Designing an antibody against a cysteine-rich CPXCG protein

How does an antibody hold a surface that is greasy in one place and charged right beside it? This site combined cysteines and exposed hydrophobic side chains with acidic groups, which are costly to take out of water unless they are given a partner. The target was a cysteine-rich CPXCG protein from Gammaproteobacteria, and the binder was an antibody Fv.

The target sequence was: MNEERLDTRPIHCPYCNMPFELLVDASQGSHETWEDCPYCCAPIQLRIIVSPYDGELEDVLVGRDDEVL

The starting design was: VH: EVQLVQSGAEVKKPGASVKVSCKASGYTFELHPIHWVRQAPGQGLEWIGGIFPLNDLTYYRRKFQGRVTMTADTSTSTVYMELSSLRSEDTAVYYCARYLVGVYYSSGAFDYWGQGTLVTVSS VL: DVQVTQSPSSLSASVGDRVTITCRSSQSIPERYGRYKLSWYLHKPGKAPQLLIYDASTRASGVPDRFSGSGSGTDFTLTISSLQPEDFATYYCLQGEGSSFTFGQGTKVEIK

Predicted starting complex, target first:
Amino acid sequence: MNEERLDTRPIHCPYCNMPFELLVDASQGSHETWEDCPYCCAPIQLRIIVSPYDGELEDVLVGRDDEVL
Amino acid sequence: EVQLVQSGAEVKKPGASVKVSCKASGYTFELHPIHWVRQAPGQGLEWIGGIFPLNDLTYYRRKFQGRVTMTADTSTSTVYMELSSLRSEDTAVYYCARYLVGVYYSSGAFDYWGQGTLVTVSS
Amino acid sequence: DVQVTQSPSSLSASVGDRVTITCRSSQSIPERYGRYKLSWYLHKPGKAPQLLIYDASTRASGVPDRFSGSGSGTDFTLTISSLQPEDFATYYCLQGEGSSFTFGQGTKVEIK
């Protein structure tokens, strides 16, 4: 189930600097993923950090595809 | 009403360059990437590259890297595609297309297209 | 890097026929919230391509409901439930991944 229970987080694209609301599935726990910018199409590297104690989204680290997060 | 209007047909010799324009209207120009797609005679559609006019961020298909340059002029709402070192196989109809901007994620689609510009490369 | 293959390359059909075109990607297309970055276009000689379907199954504005898209993973399908005279054209699928875009080779739908 990946419907309406998803978190959103405002981020800025590291390439074009446009702000947008990132949809995040915190039910997976902490993980790494990718998302293309909804404006410039560029691949954004994401590190999703979820608390192991309450399952809440703690942070989203954002970078270009050549960065280490 | 969204419109993309391209410059007229061009005839070029091998080794020359061509610059095709795409004038946009009916939307906020700088907030939508413009991509270029071509179709050579008897062939399918082939993606060339795109530009995000807000910050001139460009991405080119590897095949065209080094021969293509895309630029944008926000004061005239116009994108240009320049293809250099032309060969006979570059003969094609060239289209500009507007990227369908998504709310949460990239759509991967092109919602409005220019009318096309025929570029003929012959000796 | 991603390769996209359509089938068939061409077909002949009559007005009223149900037409199915398949698009196959060399790599599985990631699913996000029930959506896949796969779109379908109609193209007639002398005219600009026209977006029909995006996100694999969403009809673009103004596109008749006889056009539908489906699929997941590597296999996607465009269906025309009842072919009309204006539907004789070449159809293309498009896969977008990051800042890279790949068209299928096209499927020409001809009058029988």
């Amino acid at each position: 189930m990946n419907e309406e229970r998803l978190d959103t987080r405002p981020i800025h694209c590291p390439y074009c600097n446009m702000p947008f609301e990132l949809l995040v599935d915190a039910s997976q726990g902490s993980h790494e993923t990718w998302e293309d910018c909804p404006y410039c199409c560029a691949p954004i590297q994401l590190r999703i950090i979820v608390s192991p104690y309450d399952g809440e989204l703690e942070d989203v680290l954002v970078g270009r595809d050549d960065e280490v997060l | 009403e969204v419109q993309l209007v391209q410059s007229g047909a061009e005839v070029k010799k091998p080794g020359a360059s061509v610059k095709v324009s795409c004038k946009a209207s009916g939307y906020t120009f700088e907030l939508h990437p413009i991509h270029w797609v071509r179709q050579a005679p008897g062939q399918g559609l082939e993606w060339i590259g795109g530009i995000f006019p807000l910050n001139d961020l460009t991405y080119y298909r590897r095949k065209f890297q080094g021969r293509v340059t895309m630029t944008a002029d926000t004061s005239t709402s116009t994108v240009y595609m320049e293809l250099s070192s032309l060969r006979s196989e570059d003969t094609a109809v060239y289209y500009c297309a507007r990227y369908l901007v998504g709310v949460y994620y990239s759509s991967g689609a092109f919602d409005y297209w220019g009318q096309g510009t025929l570029v003929t490369v012959s000796s | 890097d991603v390769q996209v293959t359509q089938s068939p390359s061409s077909l002949s059909a009559s007005v009223g026929d149900r037409v199915t075109i398949t698009c196959r990607s060399s790599q599985s297309i990631p699913e996000r919230y029930g959506r896949y970055k796969l779109s379908w276009y109609l193209h007639k000689p002398g005219k600009a391509p026209q977006l029909l379907i995006y996100d694999a199954s969403t009809r673009a504005s103004g596109v008749p409901d006889r056009f539908s898209g489906s699929g997941s993973g590597t296999d996607f399908t465009l269906t025309i439930s009842s072919l009309q005279p204006e539907d004789f054209a070449t159809y293309y699928c498009l896969q977008g991944e990051g800042s890279s875009f790949t068209f299928g080779q096209g499927t020409k739908v001809e009058i029988k």

Nothing here was measured: the structures were computed, and every effect on binding was judged from how a predicted interface was rated. Residues are numbered sequentially along each chain. Binder residues are labelled heavy or light, and all others belong to the target. Each round was built on, and compared with, the best design up to that point, which we will call the reference.

Round 1. Heavy V101Y/S106F with light R32K/S99I was predicted to bind worse than the starting design. In that reference, heavy Val101 lay against Tyr39 and heavy Ser106 against Asp36. Light Arg32 formed a salt bridge with Glu35, and light Ser99 shared a backbone hydrogen bond with Cys41. The variant could not be placed reliably, so its contacts were unknown. Two new rings may have crowded the third heavy loop, or lysine may have been a poor stand-in for arginine's broader charged group.

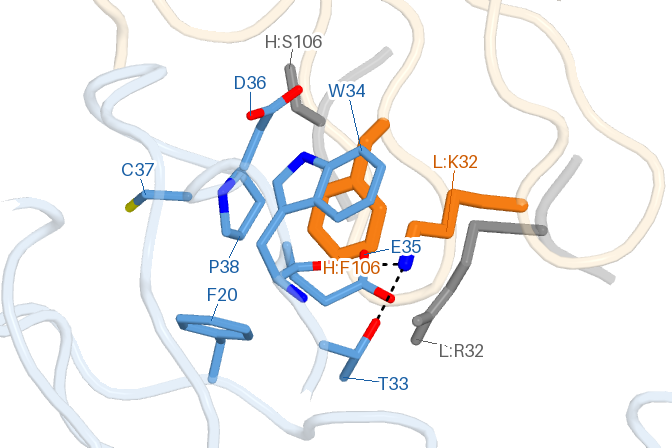
Heavy S106F and light R32K are shown near target Glu35, Asp36 and Pro38, with old side chains in gray, new ones in orange and target residues in blue. Each close-up shows one of several predicted models, with close polar atoms joined by dashes; the text counts only contacts that most of the models share.

Round 2. With heavy N55Y/Y59L and light Y33M, predicted affinity was lower. Heavy Asn55 had rested on Cys16, while heavy Tyr59 only grazed Cys40. Light Tyr33 had covered Leu6 and Leu23 and hydrogen-bonded to the Leu23 backbone. Methionine offers neither a flat ring nor a hydroxyl, which was one plausible cost. With three substitutions and no trustworthy model of the complex, however, the blame could not be assigned.

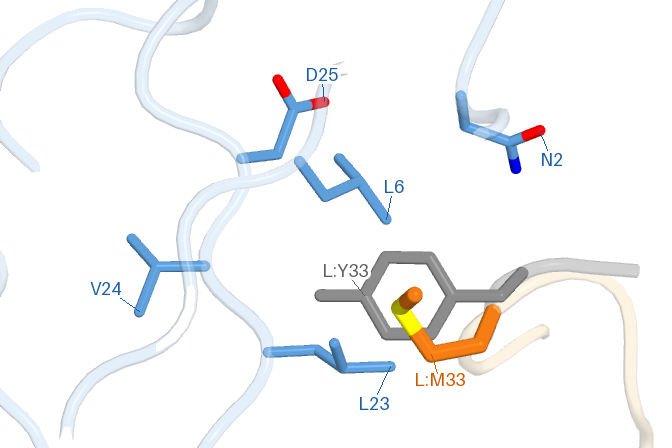
Light Y33M is shown near target Leu6, Leu23 and Asp25, with the variant overlaid on the earlier design's pose.

Round 3. The single substitution light G98E was expected to reduce affinity. The glycine had used its backbone to hydrogen-bond with Asp36. Where the glutamate settled was uncertain, but consider the neighbourhood: it added a negative charge at a position already facing a carboxylate. Repulsion was a reasonable inference.

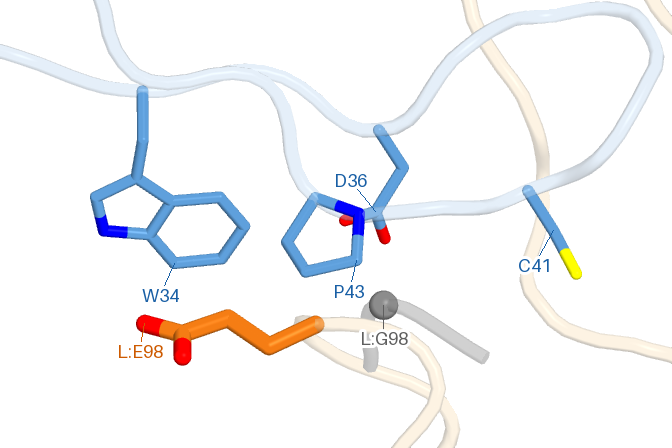
Light G98E is shown with target Trp34, Asp36, Cys41 and Pro43.

Round 4. Light R32Y ranked worse, leaving the starting design as the reference. Arginine had paired with Glu35, and a neutral tyrosine cannot form that salt bridge. No dependable bound arrangement emerged, but because this substitution stood alone, it suggested that the arginine was doing useful work.

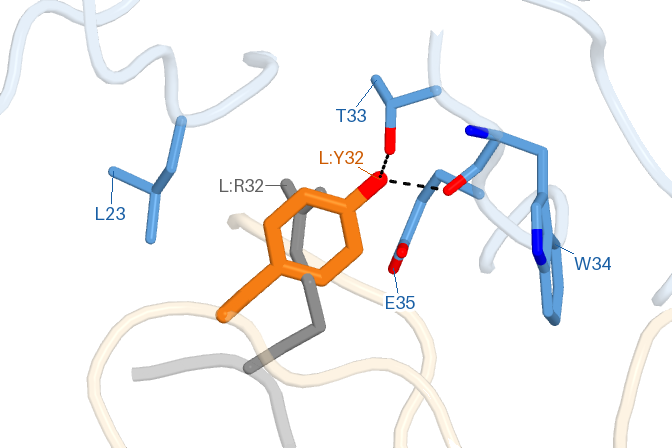
Light R32Y appears beside target Leu23, Thr33, Trp34 and Glu35.

Round 5. Heavy P33S was expected to enhance affinity, and it became the reference. Proline had sat against Tyr39, whereas serine only brushed Tyr39 and Cys41. Meanwhile, heavy Tyr99 gained a contact with Tyr39. Why would less contact at the substituted position help? Perhaps removing the rigid proline let the neighbouring loops settle differently, although the contacts alone did not establish that.

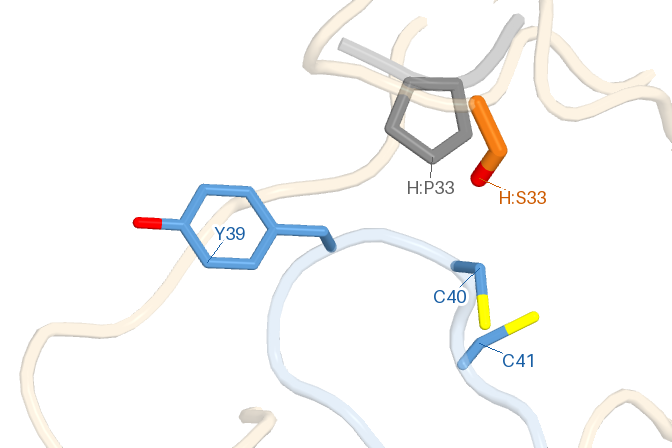
Heavy P33S is shown with target Tyr39, Cys40 and Cys41.

Round 6. Heavy L31R/L57I/Y104R was predicted to bind far worse. In the reference, heavy Leu31 met Met18, heavy Leu57 met Cys40, and heavy Tyr104 lay across Glu21 and Leu23. Arginine might seem a natural fit for an acidic target, but both arginines replaced side chains that covered nonpolar surface. Losing that cover was a possible cause, though the variant's placement was uncertain and the isoleucine could also have contributed.

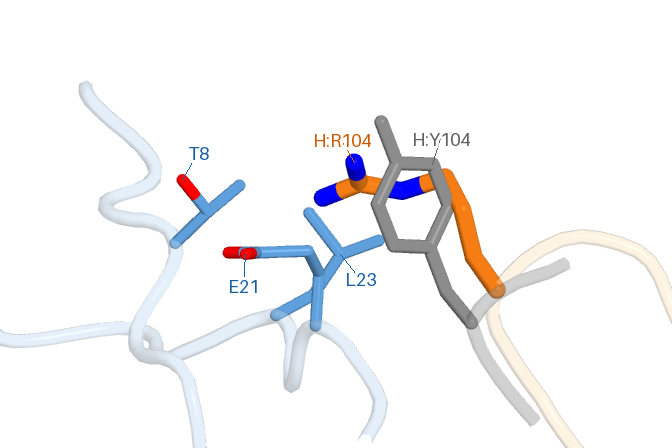
Heavy Y104R is shown near target Thr8, Glu21 and Leu23, with the variant superimposed on the earlier design's pose.

Round 7. Light E97R left predicted affinity about the same and was not kept. Glutamate had made only glancing contact with Trp34 and Asp36, and arginine leaned more fully on Trp34. Light Arg32 also gained packing against Glu35, and light Tyr33 against Val24. In exchange, heavy Tyr99 lost Tyr39 and light Lys37 lost its salt bridge to Asp36. The gains and losses may simply have cancelled.

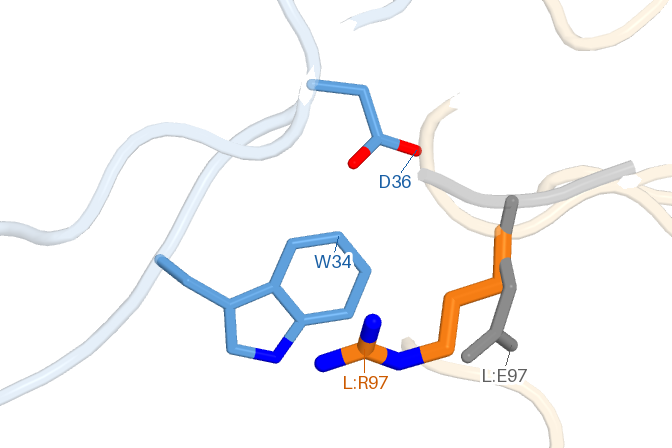
Light E97R is drawn next to target Trp34 and Asp36.

Round 8. For heavy S33F/Y99L with light K37N/G98I, predicted affinity was far lower. Heavy Ser33 had skimmed Tyr39 and Cys41, and heavy Tyr99 had pressed against both. Light Lys37 had formed salt bridges with Glu35 and Asp36, and the light Gly98 backbone had bonded to Asp36. The variant had no reliable position on the target. Removing a positive charge beside two acids and adding a large ring near the cysteines were both plausible costs, but neither was tested alone here.

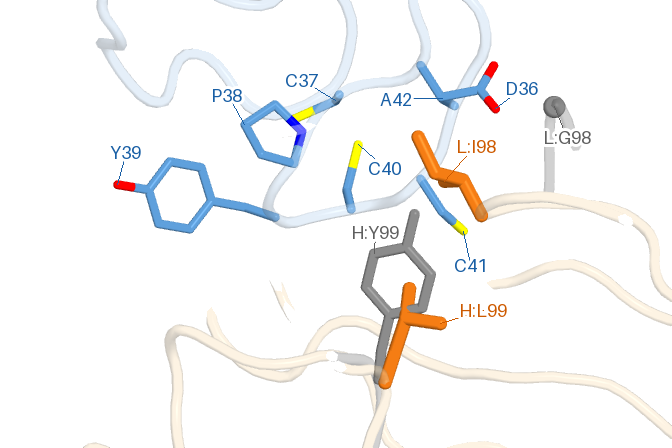
Light G98I and heavy Y99L are shown near target Asp36, Tyr39 and Cys41, with the variant laid over the earlier design's pose.

Round 9. Heavy S33V/Y99H with light E97R ranked better, and all three substitutions were carried forward. Heavy Val33 fitted against Cys40 and Cys41, and the smaller heavy His99 kept Cys41 while giving up Tyr39. Light Arg97 again lay on Trp34, this time adding a salt bridge to Asp36. Elsewhere, heavy Ser106 gained a backbone hydrogen bond with Asp36, light Tyr33 reached Val24, and light Lys37 reached Trp34. Heavy Phe52 lost Met18, heavy Asn55 lost Cys16, and light Tyr33 lost its bond to the Leu23 backbone. Recall that light E97R alone had been neutral. The gain therefore seemed to need one or both heavy substitutions, possibly working together with the arginine.

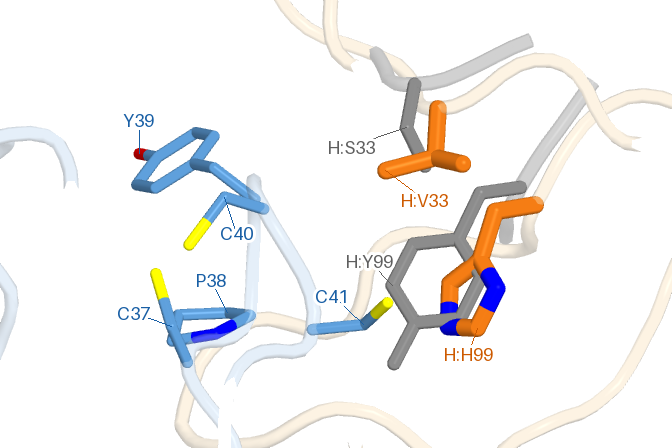
Heavy S33V/Y99H is shown with target Tyr39, Cys40 and Cys41.

Round 10. Light Y33F was predicted to bind better and gave us a new reference. By this stage the tyrosine had been contacting Leu6, Val24 and Asp25, with a hydrogen bond to the Asp25 backbone. Phenylalanine lost that bond, kept the packing and added Leu23. Light Arg32 also lost a hydrogen bond to Thr33. A hydroxyl must give up water to enter an interface, so its hydrogen bond need not be a net gain, and this largely hydrophobic patch apparently preferred a plain ring.

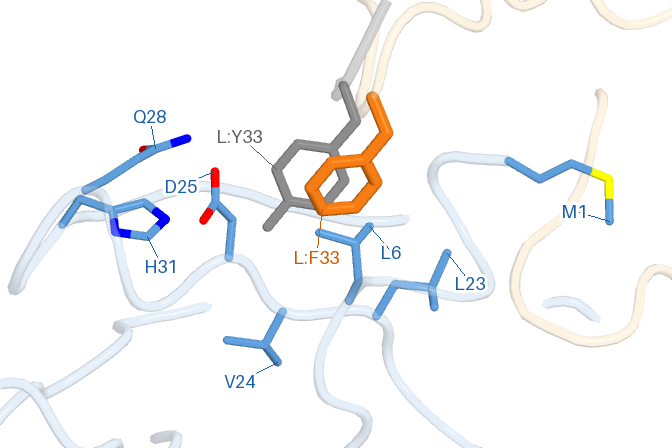
Light Y33F is shown among target Leu6, Leu23, Val24 and Asp25.

Round 11. Heavy V33Y was expected to reduce affinity sharply. Valine had contacted Cys40, and tyrosine reached both Cys40 and Cys41. Heavy Phe52 regained Met18, light Phe33 reached Met1, and light Ser99 gained a backbone bond with Cys41. However, the hydrogen bonds from heavy Tyr59 to the Cys40 backbone and from heavy Ser106 to Asp36 disappeared, as did the contact of light Arg97 with Trp34. The bulky ring probably shifted the fit around the cysteines in a way that the new contacts could not repay. Valine stayed.

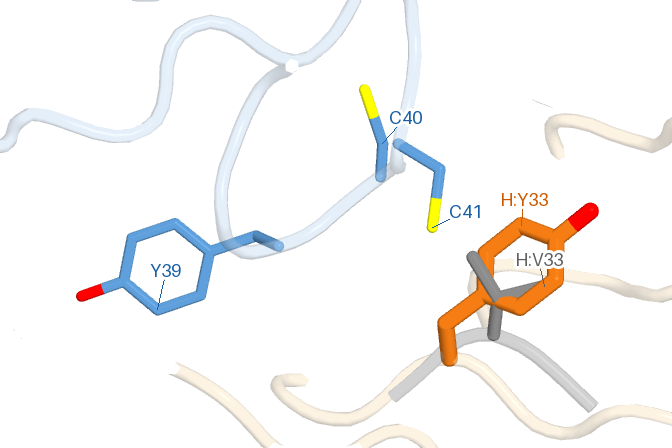
Heavy V33Y appears with target Tyr39, Cys40 and Cys41.

Round 12. Heavy V33P with light F33Y/S99T ranked worse than the reference. Heavy Pro33 contacted Tyr39, Cys40 and Cys41, and light Thr99 sat more firmly on Pro43 than serine had. Light Tyr33 recovered its bond to the Asp25 backbone but let go of Leu6 and Leu23. Light Arg32 gained a hydrogen bond to Thr33 and light Arg97 a salt bridge to Asp65, while heavy Leu31 lost Met18 and heavy Val101 lost Tyr39. Trading hydrophobic cover for polar contacts seemed a poor bargain, and both restored residues had already lost out in single substitutions.

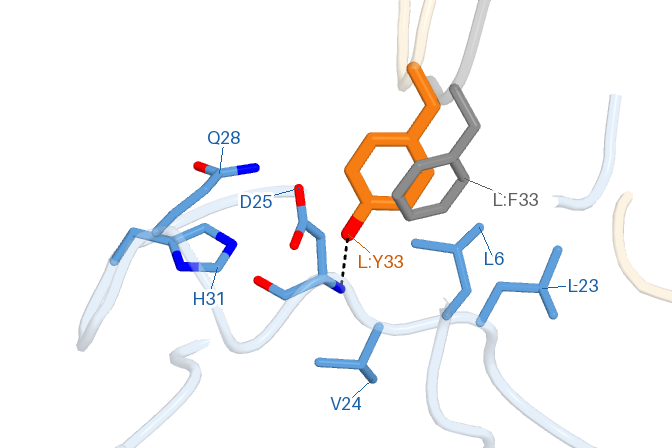
Light F33Y is drawn with target Leu6, Leu23, Val24, Asp25, Gln28 and His31.

Round 13. Heavy S106N with light F33Y/G96A/R97Y gave lower predicted affinity. Heavy Asn106 stayed against Asp36, but exchanged serine's backbone bond there for a bond to the Cys37 backbone, and its Cys41 contact for Pro38. Light Tyr33 bonded to the Leu23 and Asp25 backbones while losing Val24. Light Tyr97 did not keep arginine's hold on Trp34, and light position 96 made no lasting contact either way. Heavy Tyr59 gained a bond to the Ala42 backbone, but heavy Tyr105 lost Glu35 and light Gly98 lost its bond to Asp36. A looser grip from Trp34 to Asp36 may have mattered, as may the returning hydroxyl.

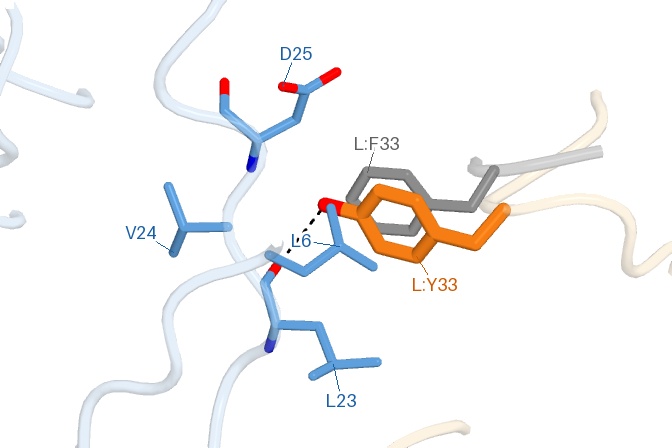
Light F33Y is shown beside target Leu6, Leu23, Val24 and Asp25.

Round 14. With light I29L, predicted affinity was essentially unchanged, and isoleucine was retained. Neither side chain made consistent contact with the target, so exchanging these two similar hydrophobic residues presumably left the interface undisturbed.

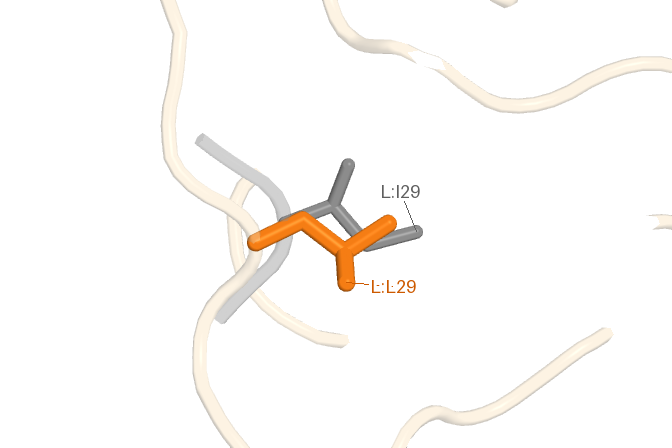
Light I29L is shown with no target residue near enough to be drawn.

Round 15. Heavy Y105H/S107P with light G98F/S99T had higher predicted affinity, and the whole set was adopted. Light Phe98 exchanged glycine's backbone bond to Asp36 for packing against Cys41, and light Thr99 settled on Pro43. Heavy His105 only skimmed Glu35, Asp36 and Pro38, where tyrosine had rested on Glu35. Heavy position 107 made no persistent contact, though proline may have stiffened the loop. Light Arg97 gained packing against Asp36, while heavy Tyr59 and heavy Ser106 lost their hydrogen bonds to Cys40 and Asp36, and light Lys37 lost its salt bridge to Glu35. Added nonpolar contact may have outweighed those losses, but no single substitution could be credited. Notice that light position 98 had accepted a large ring, which supported charge rather than size as the trouble in round 3.

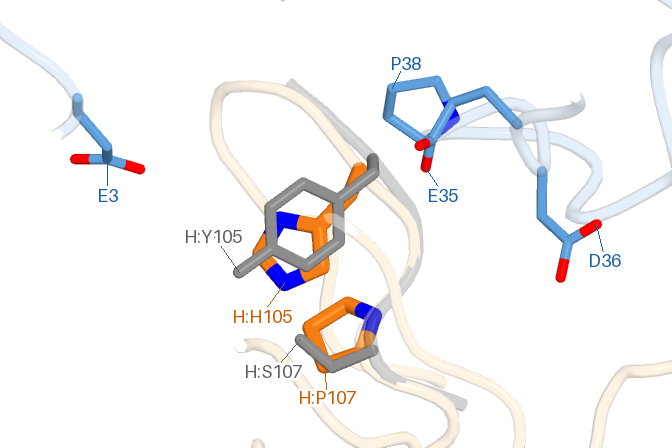
Heavy Y105H/S107P is shown with target Glu3, Glu35, Asp36 and Pro38.

That design was the best overall, and it was predicted to bind far better than the start, with a confidently modelled interface. It carried heavy P33V/Y99H/Y105H/S107P and light Y33F/E97R/G98F/S99T.

Its sequence was: VH: EVQLVQSGAEVKKPGASVKVSCKASGYTFELHVIHWVRQAPGQGLEWIGGIFPLNDLTYYRRKFQGRVTMTADTSTSTVYMELSSLRSEDTAVYYCARHLVGVYHSPGAFDYWGQGTLVTVSS VL: DVQVTQSPSSLSASVGDRVTITCRSSQSIPERFGRYKLSWYLHKPGKAPQLLIYDASTRASGVPDRFSGSGSGTDFTLTISSLQPEDFATYYCLQGRFTSFTFGQGTKVEIK

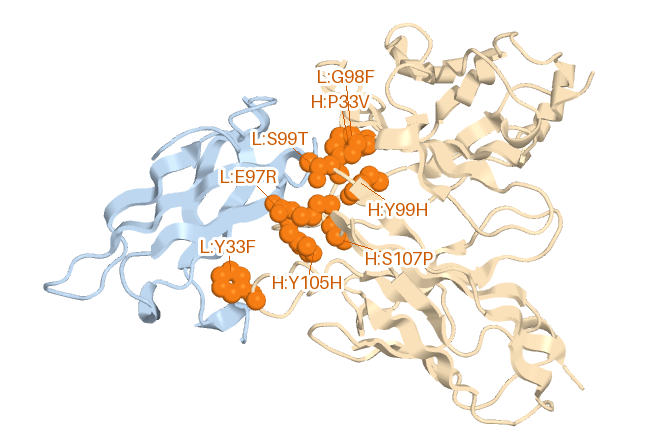
The whole final complex is shown with the target in pale blue, the binder in pale orange and the side chains that differ from the start as orange spheres.

So what did this target want from a binder? Around Tyr39, Cys40 and Cys41, the predictions favored close, mostly nonpolar cover from heavy Val33, Phe52, Leu57, His99 and Val101, joined by light Phe98, with light Thr99 on neighbouring Pro43. Heavy Leu31 and Leu54 covered Met18, and heavy Tyr104 lay over Glu21 and Leu23. On the patch formed by Leu6, Leu23 and Val24, they favored phenylalanine at light position 33.

Along Trp34, Glu35 and Asp36, the favored design offered long, positive side chains: light Arg32 paired with Glu35, and light Lys37 and Arg97 paired with Asp36 while lying against Trp34. The small heavy Ser106 also sat against Asp36, and light Arg35 paired with Glu3. Several of these residues were changed only in groups, or never, so their individual worth remained uncertain.

The clearest things to avoid were tyrosine or proline at heavy position 33, an acid at light position 98, a hydroxyl on the light Phe33 ring, and the loss of light Arg32. More tentatively, arginine was a poor replacement for hydrophobic cover. The predictions favored positive charge where it had an acidic partner, and well-fitted nonpolar side chains over most of the remaining site, even at the price of a hydrogen bond.